# Fitting a nanobody to a bacterial UBP-type domain

How should a binder meet a surface where acidic and basic side chains lie among aromatic rings and exposed loop backbone? Each polar group it covers gives up water and needs a new partner, while each nonpolar patch calls for a matching shape. A nanobody faced this problem here, and its target was a bacterial UBP-type domain-containing protein. All structures and binding effects were computed by a model, not measured.

Target sequence: MLNERCIHIKALATMKHPKRRECEECVQIGAEWVHLRTCQECGGTRCCDSSPRKHASKHARATKHPVIASAGPGERWLYCYPDDAFAEY

Starting nanobody: QLQLVESGGGLVQPGGSLRLSCEASGFTVSDYEFGWYRQAPGKQRELVAFITFLGKTVYADSVKGRFTISRDNAKNTVYLQMNSLRPEDTAIYYCAAVVQRGERNVYYWGKGTPVTVSS

Predicted complex (target, then binder):
């Protein structure tokens, strides 16, 4: 199971949820997003890799914050960038 | 089994319009999300327009207000209406069906249709 192999996902005690359903970096520059991801380290919500700006993966690369959660309605999954690990909750 | 065939590209003068079509076979367009992408010589392939399951449309900054993505479920086809074309829109345009797997998206690409904007 992917969770048992990824210590970053296992270390999560509670889930962080979006404060607003928007990409915090896109709104500052007037850019659009496709889907949203919420960083489980800092709680920021950013646009996915299907989006023009790909802010979530850029943030993870810059900060080394490892885990995001989907912020999509009804989507209950986590993704860890360094381990390329996916888990549902 | 999944097949996407683009059409409608060609040579057009600056300020002109083209409508690209992406006809799907082997699957139903309403079951997927779609993007139009383009690749100019010497550049990486970039997103132009995207349409989600629920019909939300998203555009690259460079084309916003000029291009419109849409789909017609009855014809199993996705469209890109390109207006006010500029020379910098010259590229090969690709349709893609997109499936999310976390942040590892799976793309099913069409063959591409070239668009040249030149006087």
């Amino acid at each position: 199971m992917l969770n048992e192999r990824c210590i970053h996902i296992k270390a999560l005690a509670t889930m962080k949820h979006p404060k607003r359903r928007e990409c915090e970096e896109c709104v500052q520059i007037g850019a659009e997003w496709v889907h949203l991801r919420t960083c489980q380290e800092c709680g920021g919500t950013r646009c996915c890799d299907s989006s023009p700006r790909k802010h979530a993966s850029k943030h993870a690369r810059a900060t080394k914050h490892p885990v995001i959660a989907s912020a999509g309605p009804g989507e209950r999954w986590l993704y860890c960038y360094p381990d390329d690990a996916f888990a549902e909750y | 089994q999944l097949q996407l065939v683009e059409s409608g590209g060609g040579l057009v003068q600056p300020g002109g319009s083209l409508r690209l079509s992406c006809e799907a076979s082997g699957f139903t367009v309403s079951d997927y999300e779609f993007g139009w992408y383009r690749q100019a010589p010497g550049k990486q392939r970039e997103l132009v327009a995207f349409i989600t399951f629920l019909g939300k449309t998203v555009y690259a900054d460079s084309v916003k207000g000029r291009f419109t993505i849409s789909r017609d479920n009855a014809k199993n086809t996705v469209y890109l209406q390109m207006n006010s074309l500029r020379p910098e829109d010259t590229a090969i345009y690709y349709c893609a069906a997109v499936v999310q797997r976390g942040e590892r998206n799976v793309y099913y690409w069409g063959k591409g249709t070239p668009v040249t904007v030149s006087s």

Residues are numbered sequentially along each chain, not by an antibody scheme.

## 1. Position 100

The first mutation put glutamate in place of Gln100, a residue in the binder's CDR3 loop that hydrogen-bonded to target Arg37. It left predicted binding about as it was, so the starting nanobody remained the working design.

Glu100 formed a salt bridge with target Arg37, lay against His35 and hydrogen-bonded to Ser50. The cost of partly burying a charge may have cancelled these gains.

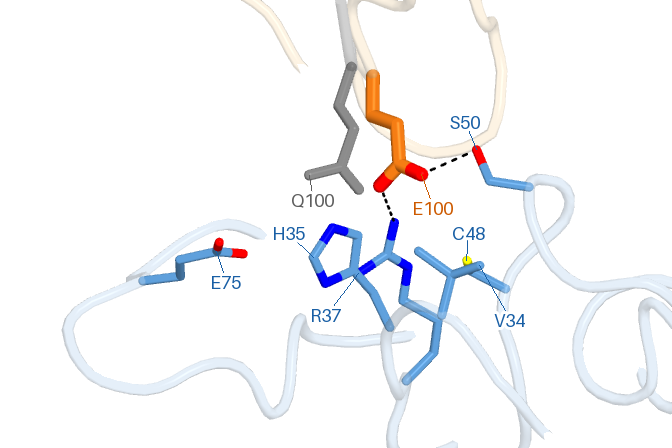
Glutamate in place of Gln100 near target His35, Arg37 and Ser50, with the old side chain gray, the new one orange and target residues blue. Only one of the repeated predictions is pictured each time, with dashes for its possible hydrogen bonds; the text follows the consensus of the predictions, so the two can differ.

## 2. Position 50

Next came asparagine in place of Phe50, whose ring in CDR2 rested on target Val34 and Ser50. This seemed to hurt predicted binding badly, and phenylalanine stayed.

The variant could not be placed reliably on the target. A small polar amide was probably a poor substitute for a broad hydrophobic ring.

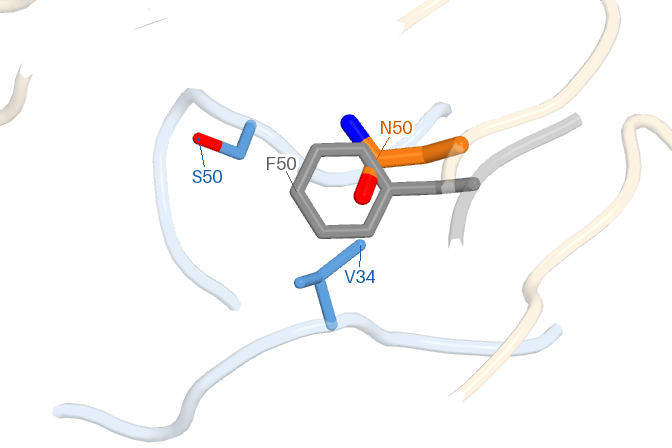
Asparagine in place of Phe50, beside target Val34 and Ser50.

## 3. Position 107

This trial put lysine in place of Tyr107, a CDR3 residue with no lasting target contact. Of the working design and the variant, the better predicted binder was the variant, which was carried forward.

Lys107 made no steady contact either, and binder Asn105 lost its hydrogen bond to target Ser50. The contacts did not explain the gain.

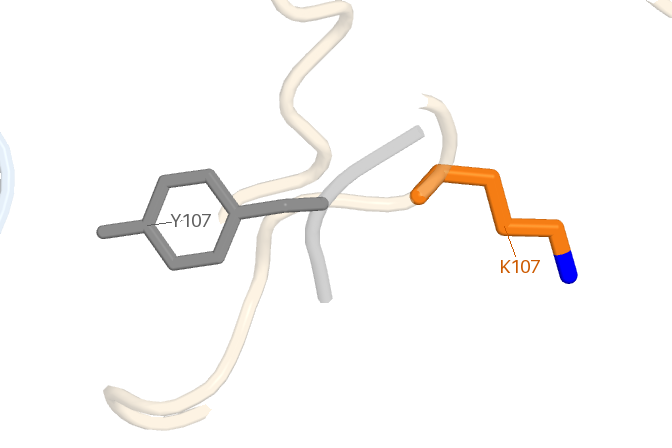
Lysine in place of Tyr107, with the old binder overlaid on the new pose and no target residue near enough to draw.

## 4. Position 103

Aspartate went in place of Glu103. This CDR3 glutamate nestled among target Arg37, Cys48, Asp49, Ile68, Tyr79 and Tyr81, forming a salt bridge with Arg37 and a hydrogen bond to the backbone of the like-charged Asp49. The variant was dropped, as it was predicted to bind worse.

Asp103 still touched both tyrosines and sat near Asp49, but lost the salt bridge and backbone bond. In this version of the loop, a side chain one carbon shorter apparently kept the repulsion without the compensating attractions.

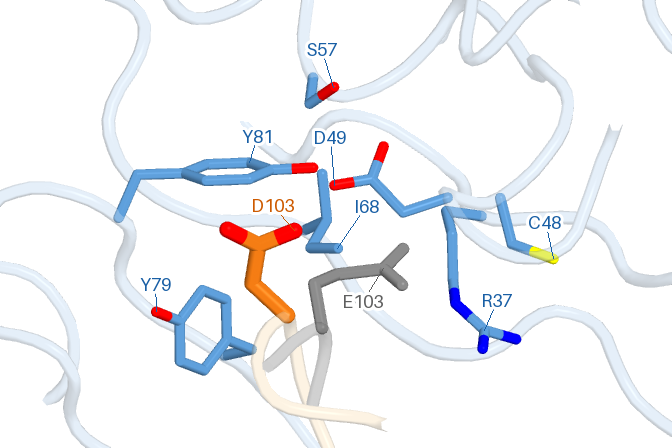
Aspartate in place of Glu103, among target Arg37, Asp49, Tyr79 and Tyr81.

## 5. Positions 56, 100 and 103

This trial combined histidine in place of Lys56, serine in place of Gln100 and aspartate in place of Glu103. Lys56, in CDR2, hydrogen-bonded to the backbone of target Trp33. Gln100 by now touched target His35 and bonded to Arg37 and Ser50, while Glu103 paired with that same arginine. Together the mutations greatly weakened predicted binding and were discarded.

No dependable pose emerged. Disturbing polar contacts in both loops may have been responsible, but no mutation could be singled out.

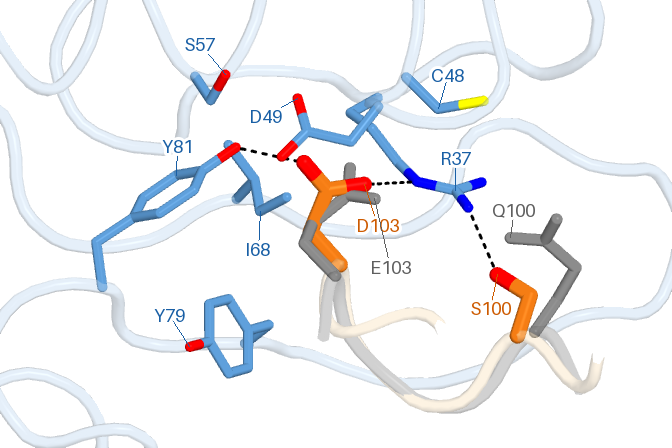
Aspartate in place of Glu103 and serine in place of Gln100, with target Arg37, Asp49 and Tyr79.

## 6. Positions 31, 54 and 100

The binder received isoleucine in place of Asp31 in CDR1, aspartate in place of Leu54 in CDR2, and serine in place of Gln100. Only the glutamine had steadily engaged the target, at His35, Arg37 and Ser50. The set appeared to hurt modelled binding and was not kept.

Ile31 and Asp54 found no regular partners. Ser100 only grazed target His35 and Arg37, although binder Asn105 regained its bond to target Ser50. Serine's short reach was a plausible but unisolated cause.

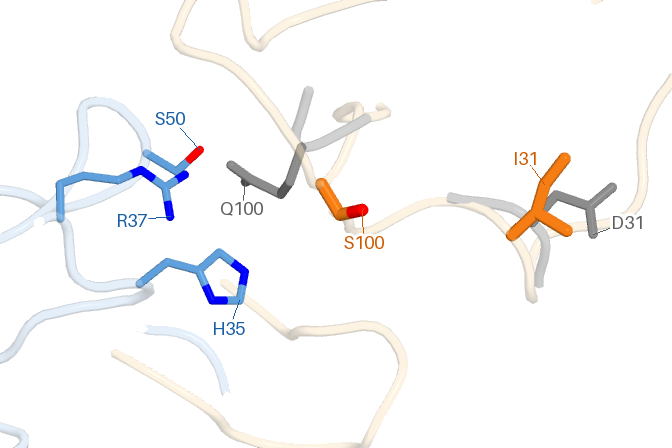
Serine in place of Gln100 and isoleucine in place of Asp31, with target His35, Arg37 and Ser50.

## 7. Positions 50, 101 and 102

Methionine went in place of Phe50, and tyrosine in place of both Arg101 and Gly102 in CDR3. Phe50 had covered target Val34 and Ser50, Arg101 had leaned on target Phe86, and Gly102 had skimmed target Arg37, Trp77, Tyr79 and Phe86. Of the two designs, the working design was by far the better predicted binder, and it stayed.

The variant had no trustworthy pose. Losing the phenyl ring or crowding the glycine's space could each have contributed.

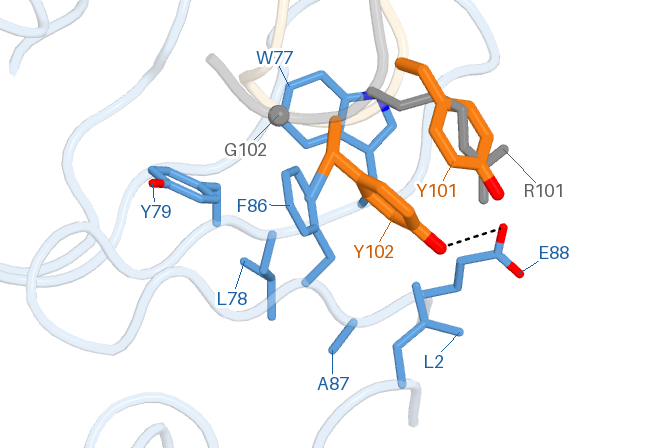
Tyrosines in place of Arg101 and Gly102, near target Trp77, Tyr79 and Phe86.

## 8. Position 54

Serine was tried in place of Leu54, which had no persistent contact with the target. The variant was a keeper, predicted to bind better, and became the working design.

Ser54 also lacked a steady partner, so the contacts offered no explanation. A small polar residue may simply have suited this part of CDR2.

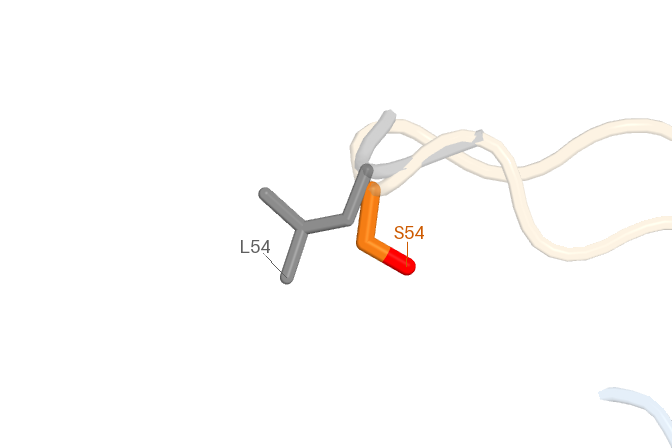
Serine in place of Leu54, with no target residue near enough to draw.

## 9. Position 100

Serine in place of Gln100 was now tested alone, removing the side chain that met target His35, Arg37 and Ser50. The mutation sharply weakened predicted binding and was rejected.

Ser100 merely brushed target Arg37. Binder Asn105 recovered its bond to target Ser50, but binder Thr52 and Glu103 lost their packing against target His35 and Arg37, respectively. With glutamate at 103, the longer side chain at 100 seemed to help seat other residues.

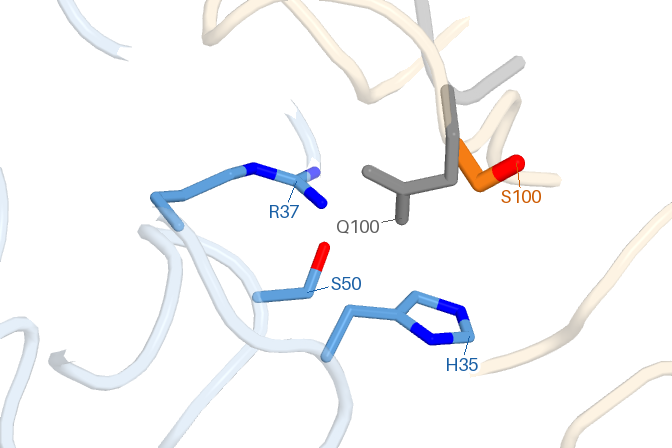
Serine in place of Gln100, beside target His35, Arg37 and Ser50.

## 10. Positions 53, 100 and 105

This trial put leucine in place of Phe53, serine in place of Gln100 and leucine in place of Asn105. Phe53 in CDR2 had no stable contact, Gln100 held its usual partners, and Asn105 in CDR3 lightly touched target Arg37 and Ser50. The combination seemed to hurt computed binding and was set aside.

Leu53 gained no partner, and Ser100 only skimmed target His35, Arg37 and Trp77. Leu105 settled against target Asp49, while binder Glu103 lost its packing there. A hydrocarbon beside an acid may have been poor compensation for glutamine's hydrogen bonds.

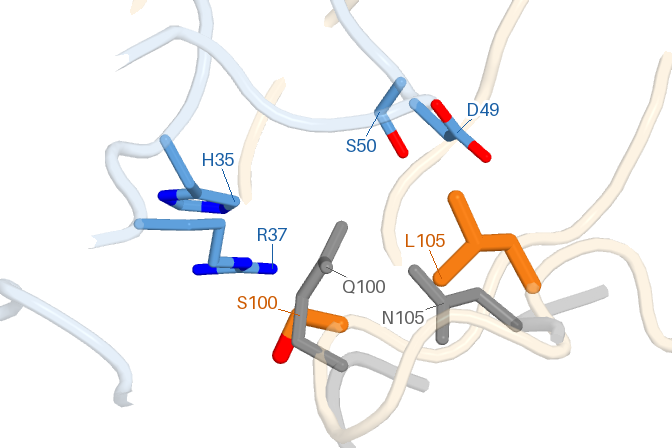
Serine in place of Gln100 and leucine in place of Asn105, with target His35, Arg37, Asp49 and Ser50.

## 11. Positions 100, 105 and 106

CDR3 received lysine in place of Gln100, leucine in place of Asn105 and isoleucine in place of Val106. The glutamine had bonded to target Arg37 and Ser50, the asparagine had grazed them, and the valine had no steady contact. Of the two designs, the much better predicted binder was the working design, which was retained.

No reliable complex was found. Repulsion between Lys100 and target Arg37 was a reasonable suspect, though lysine was not tested alone.

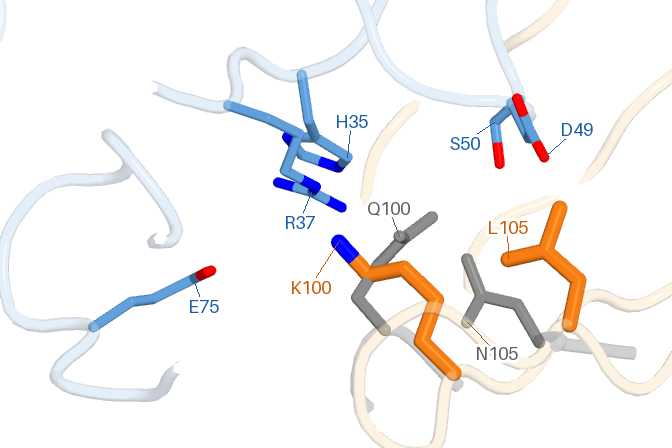
Lysine in place of Gln100 and leucine in place of Asn105, near target His35, Arg37 and Asp49.

## 12. Positions 100, 103 and 106

Serine went in place of Gln100, aspartate in place of Glu103 and isoleucine in place of Val106. The glutamine and glutamate had both engaged target Arg37 and its surroundings, while the valine had no regular partner. This variant was kept as the working design, since it was predicted to bind better.

Asp103 now made the salt bridge to target Arg37 and the bond to the Asp49 backbone. It also fitted against target Cys48, Asp49, Tyr79 and Tyr81, adding a hydrogen bond to Tyr81. Binder Asn105 bonded to target Ser50 and the Asp49 backbone. Ser100 scarcely reached the target, and Ile106 made no steady contact.

Ser100 and Asp103 had each lowered predicted binding alone. Shortening both may have let the loop settle differently, though a contribution from Ile106 could not be excluded.

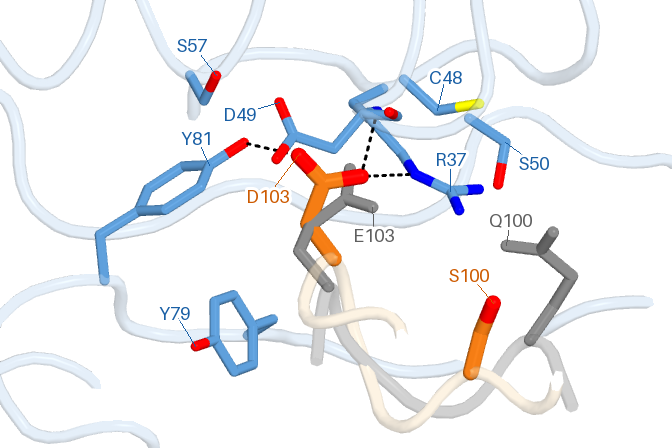
Aspartate in place of Glu103 and serine in place of Gln100, among target Arg37, Asp49, Ser50 and Tyr81.

## 13. Position 105

Lysine was put in place of Asn105, whose partners were now target Ser50 and the Asp49 backbone. The mutation greatly weakened predicted binding, so asparagine stayed.

Lys105 lay against both target residues and still bonded to Ser50, but it lost the backbone bond and brought a positive charge near target Arg37. Both effects probably counted against it.

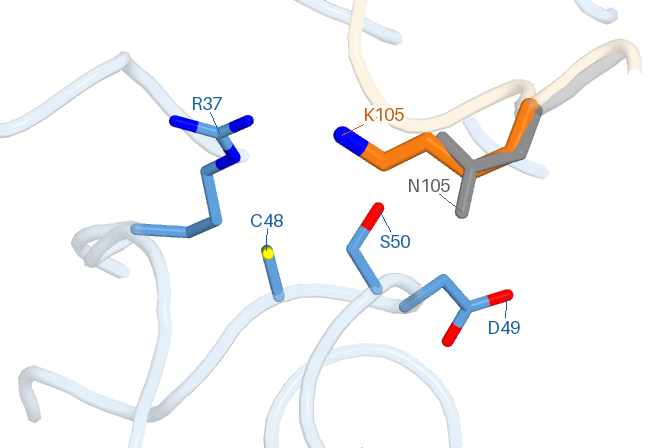
Lysine in place of Asn105, beside target Arg37, Asp49 and Ser50.

## 14. Position 34

Methionine went in place of Phe34, a CDR1 residue without lasting target contact. The mutation seemed about neutral for predicted binding and was not adopted.

Met34 likewise had no steady partner, so this hydrophobic exchange probably mattered little to the interface.

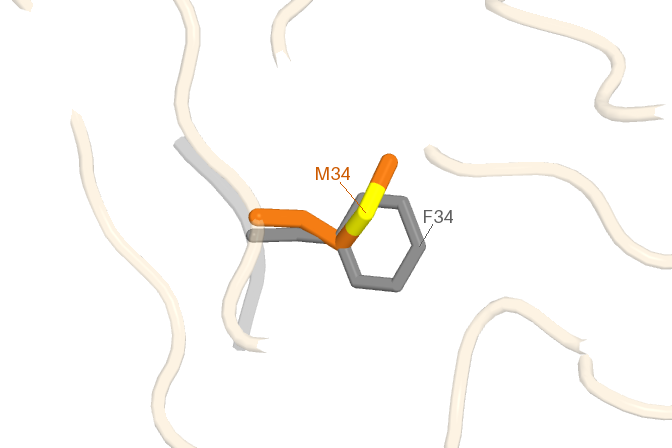
Methionine in place of Phe34, with no target residue near enough to draw.

## 15. Position 56

Aspartate was tried in place of Lys56, which now hydrogen-bonded to the backbone of target Trp33 and Val34. Between variant and working design, the prediction strongly favored the working design, and lysine remained.

Asp56 made no consistent contact. Lysine can donate hydrogen bonds to backbone carbonyls, whereas a short carboxylate presumably lacked both the reach and the donor group.

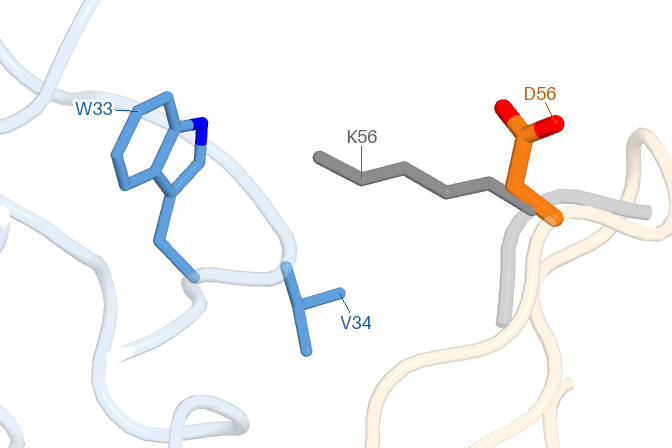
Aspartate in place of Lys56, beside target Trp33 and Val34.

## 16. Positions 50, 59 and 102

This trial combined isoleucine in place of Phe50, phenylalanine in place of Tyr59 and aspartate in place of Gly102. Phe50 had rested on target Val34 and Ser50, the backbone of Tyr59 in CDR2 had bonded to target Glu32, and Gly102 had brushed target Arg37, Trp77, Tyr79 and Phe86. The variant was dropped, with far worse predicted binding.

Its pose was too uncertain to interpret. A backbone bond needs no tyrosine hydroxyl, so the likelier causes were the missing ring at 50 or the new charge at 102.

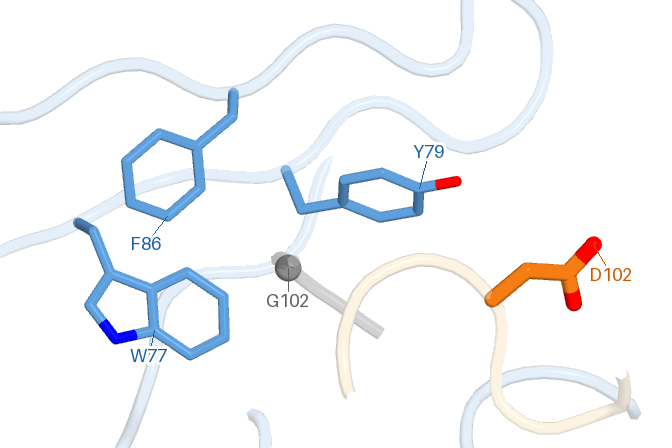
Aspartate in place of Gly102, with the variant overlaid on the earlier design's pose near target Trp77, Tyr79 and Phe86.

## The resulting design

The best design came from trial 12 and was predicted to bind far better than the start, with a confidently modelled interface. It carried serine in place of Leu54, serine in place of Gln100, aspartate in place of Glu103, isoleucine in place of Val106 and lysine in place of Tyr107.

Final nanobody: QLQLVESGGGLVQPGGSLRLSCEASGFTVSDYEFGWYRQAPGKQRELVAFITFSGKTVYADSVKGRFTISRDNAKNTVYLQMNSLRPEDTAIYYCAAVVSRGDRNIKYWGKGTPVTVSS

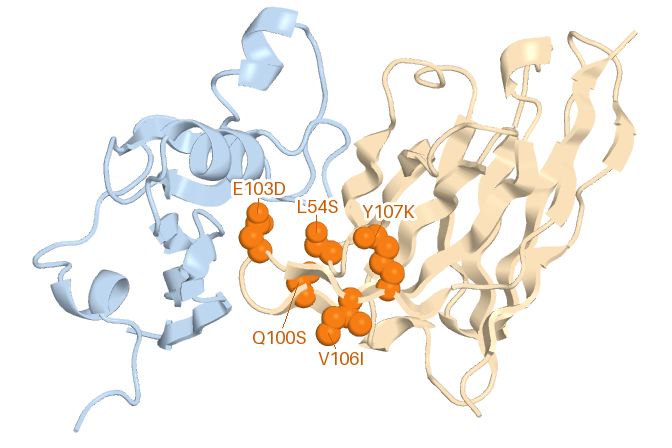
The whole final complex, with the target pale blue, the binder pale orange and side chains that differ from the start as orange spheres.

## What this target wants

Around CDR2, the predictions favored an aromatic ring at binder position 50 against target Val34, and a long hydrogen-bond donor at 56 for the nearby target backbone. Other contacts persisted but were never varied: binder Glu33 and Thr52 met target His35, binder Leu47 and Val58 covered target Pro52, and binder Asp61 paired with target Arg53.

In CDR3, they favored an acid at 103 positioned to reach target Arg37 and the Asp49 backbone, with a neutral amide at 105. Binder Arg101 and Arg104 met target Phe86 and Asp84, respectively. Side-chain lengths appeared coupled: glutamine or glutamate at 100 suited Glu103, while Ser100 and Asp103 were favored only together, alongside Ile106. Ser54 and Lys107 improved predicted binding without steady contacts.

The predictions argued against a small polar residue at 50, an acid at 56, a positive charge at 105, and shortening 100 or 103 alone. Lysine at 100 and replacements for Gly102 also looked best avoided, though they were tried only alongside other mutations.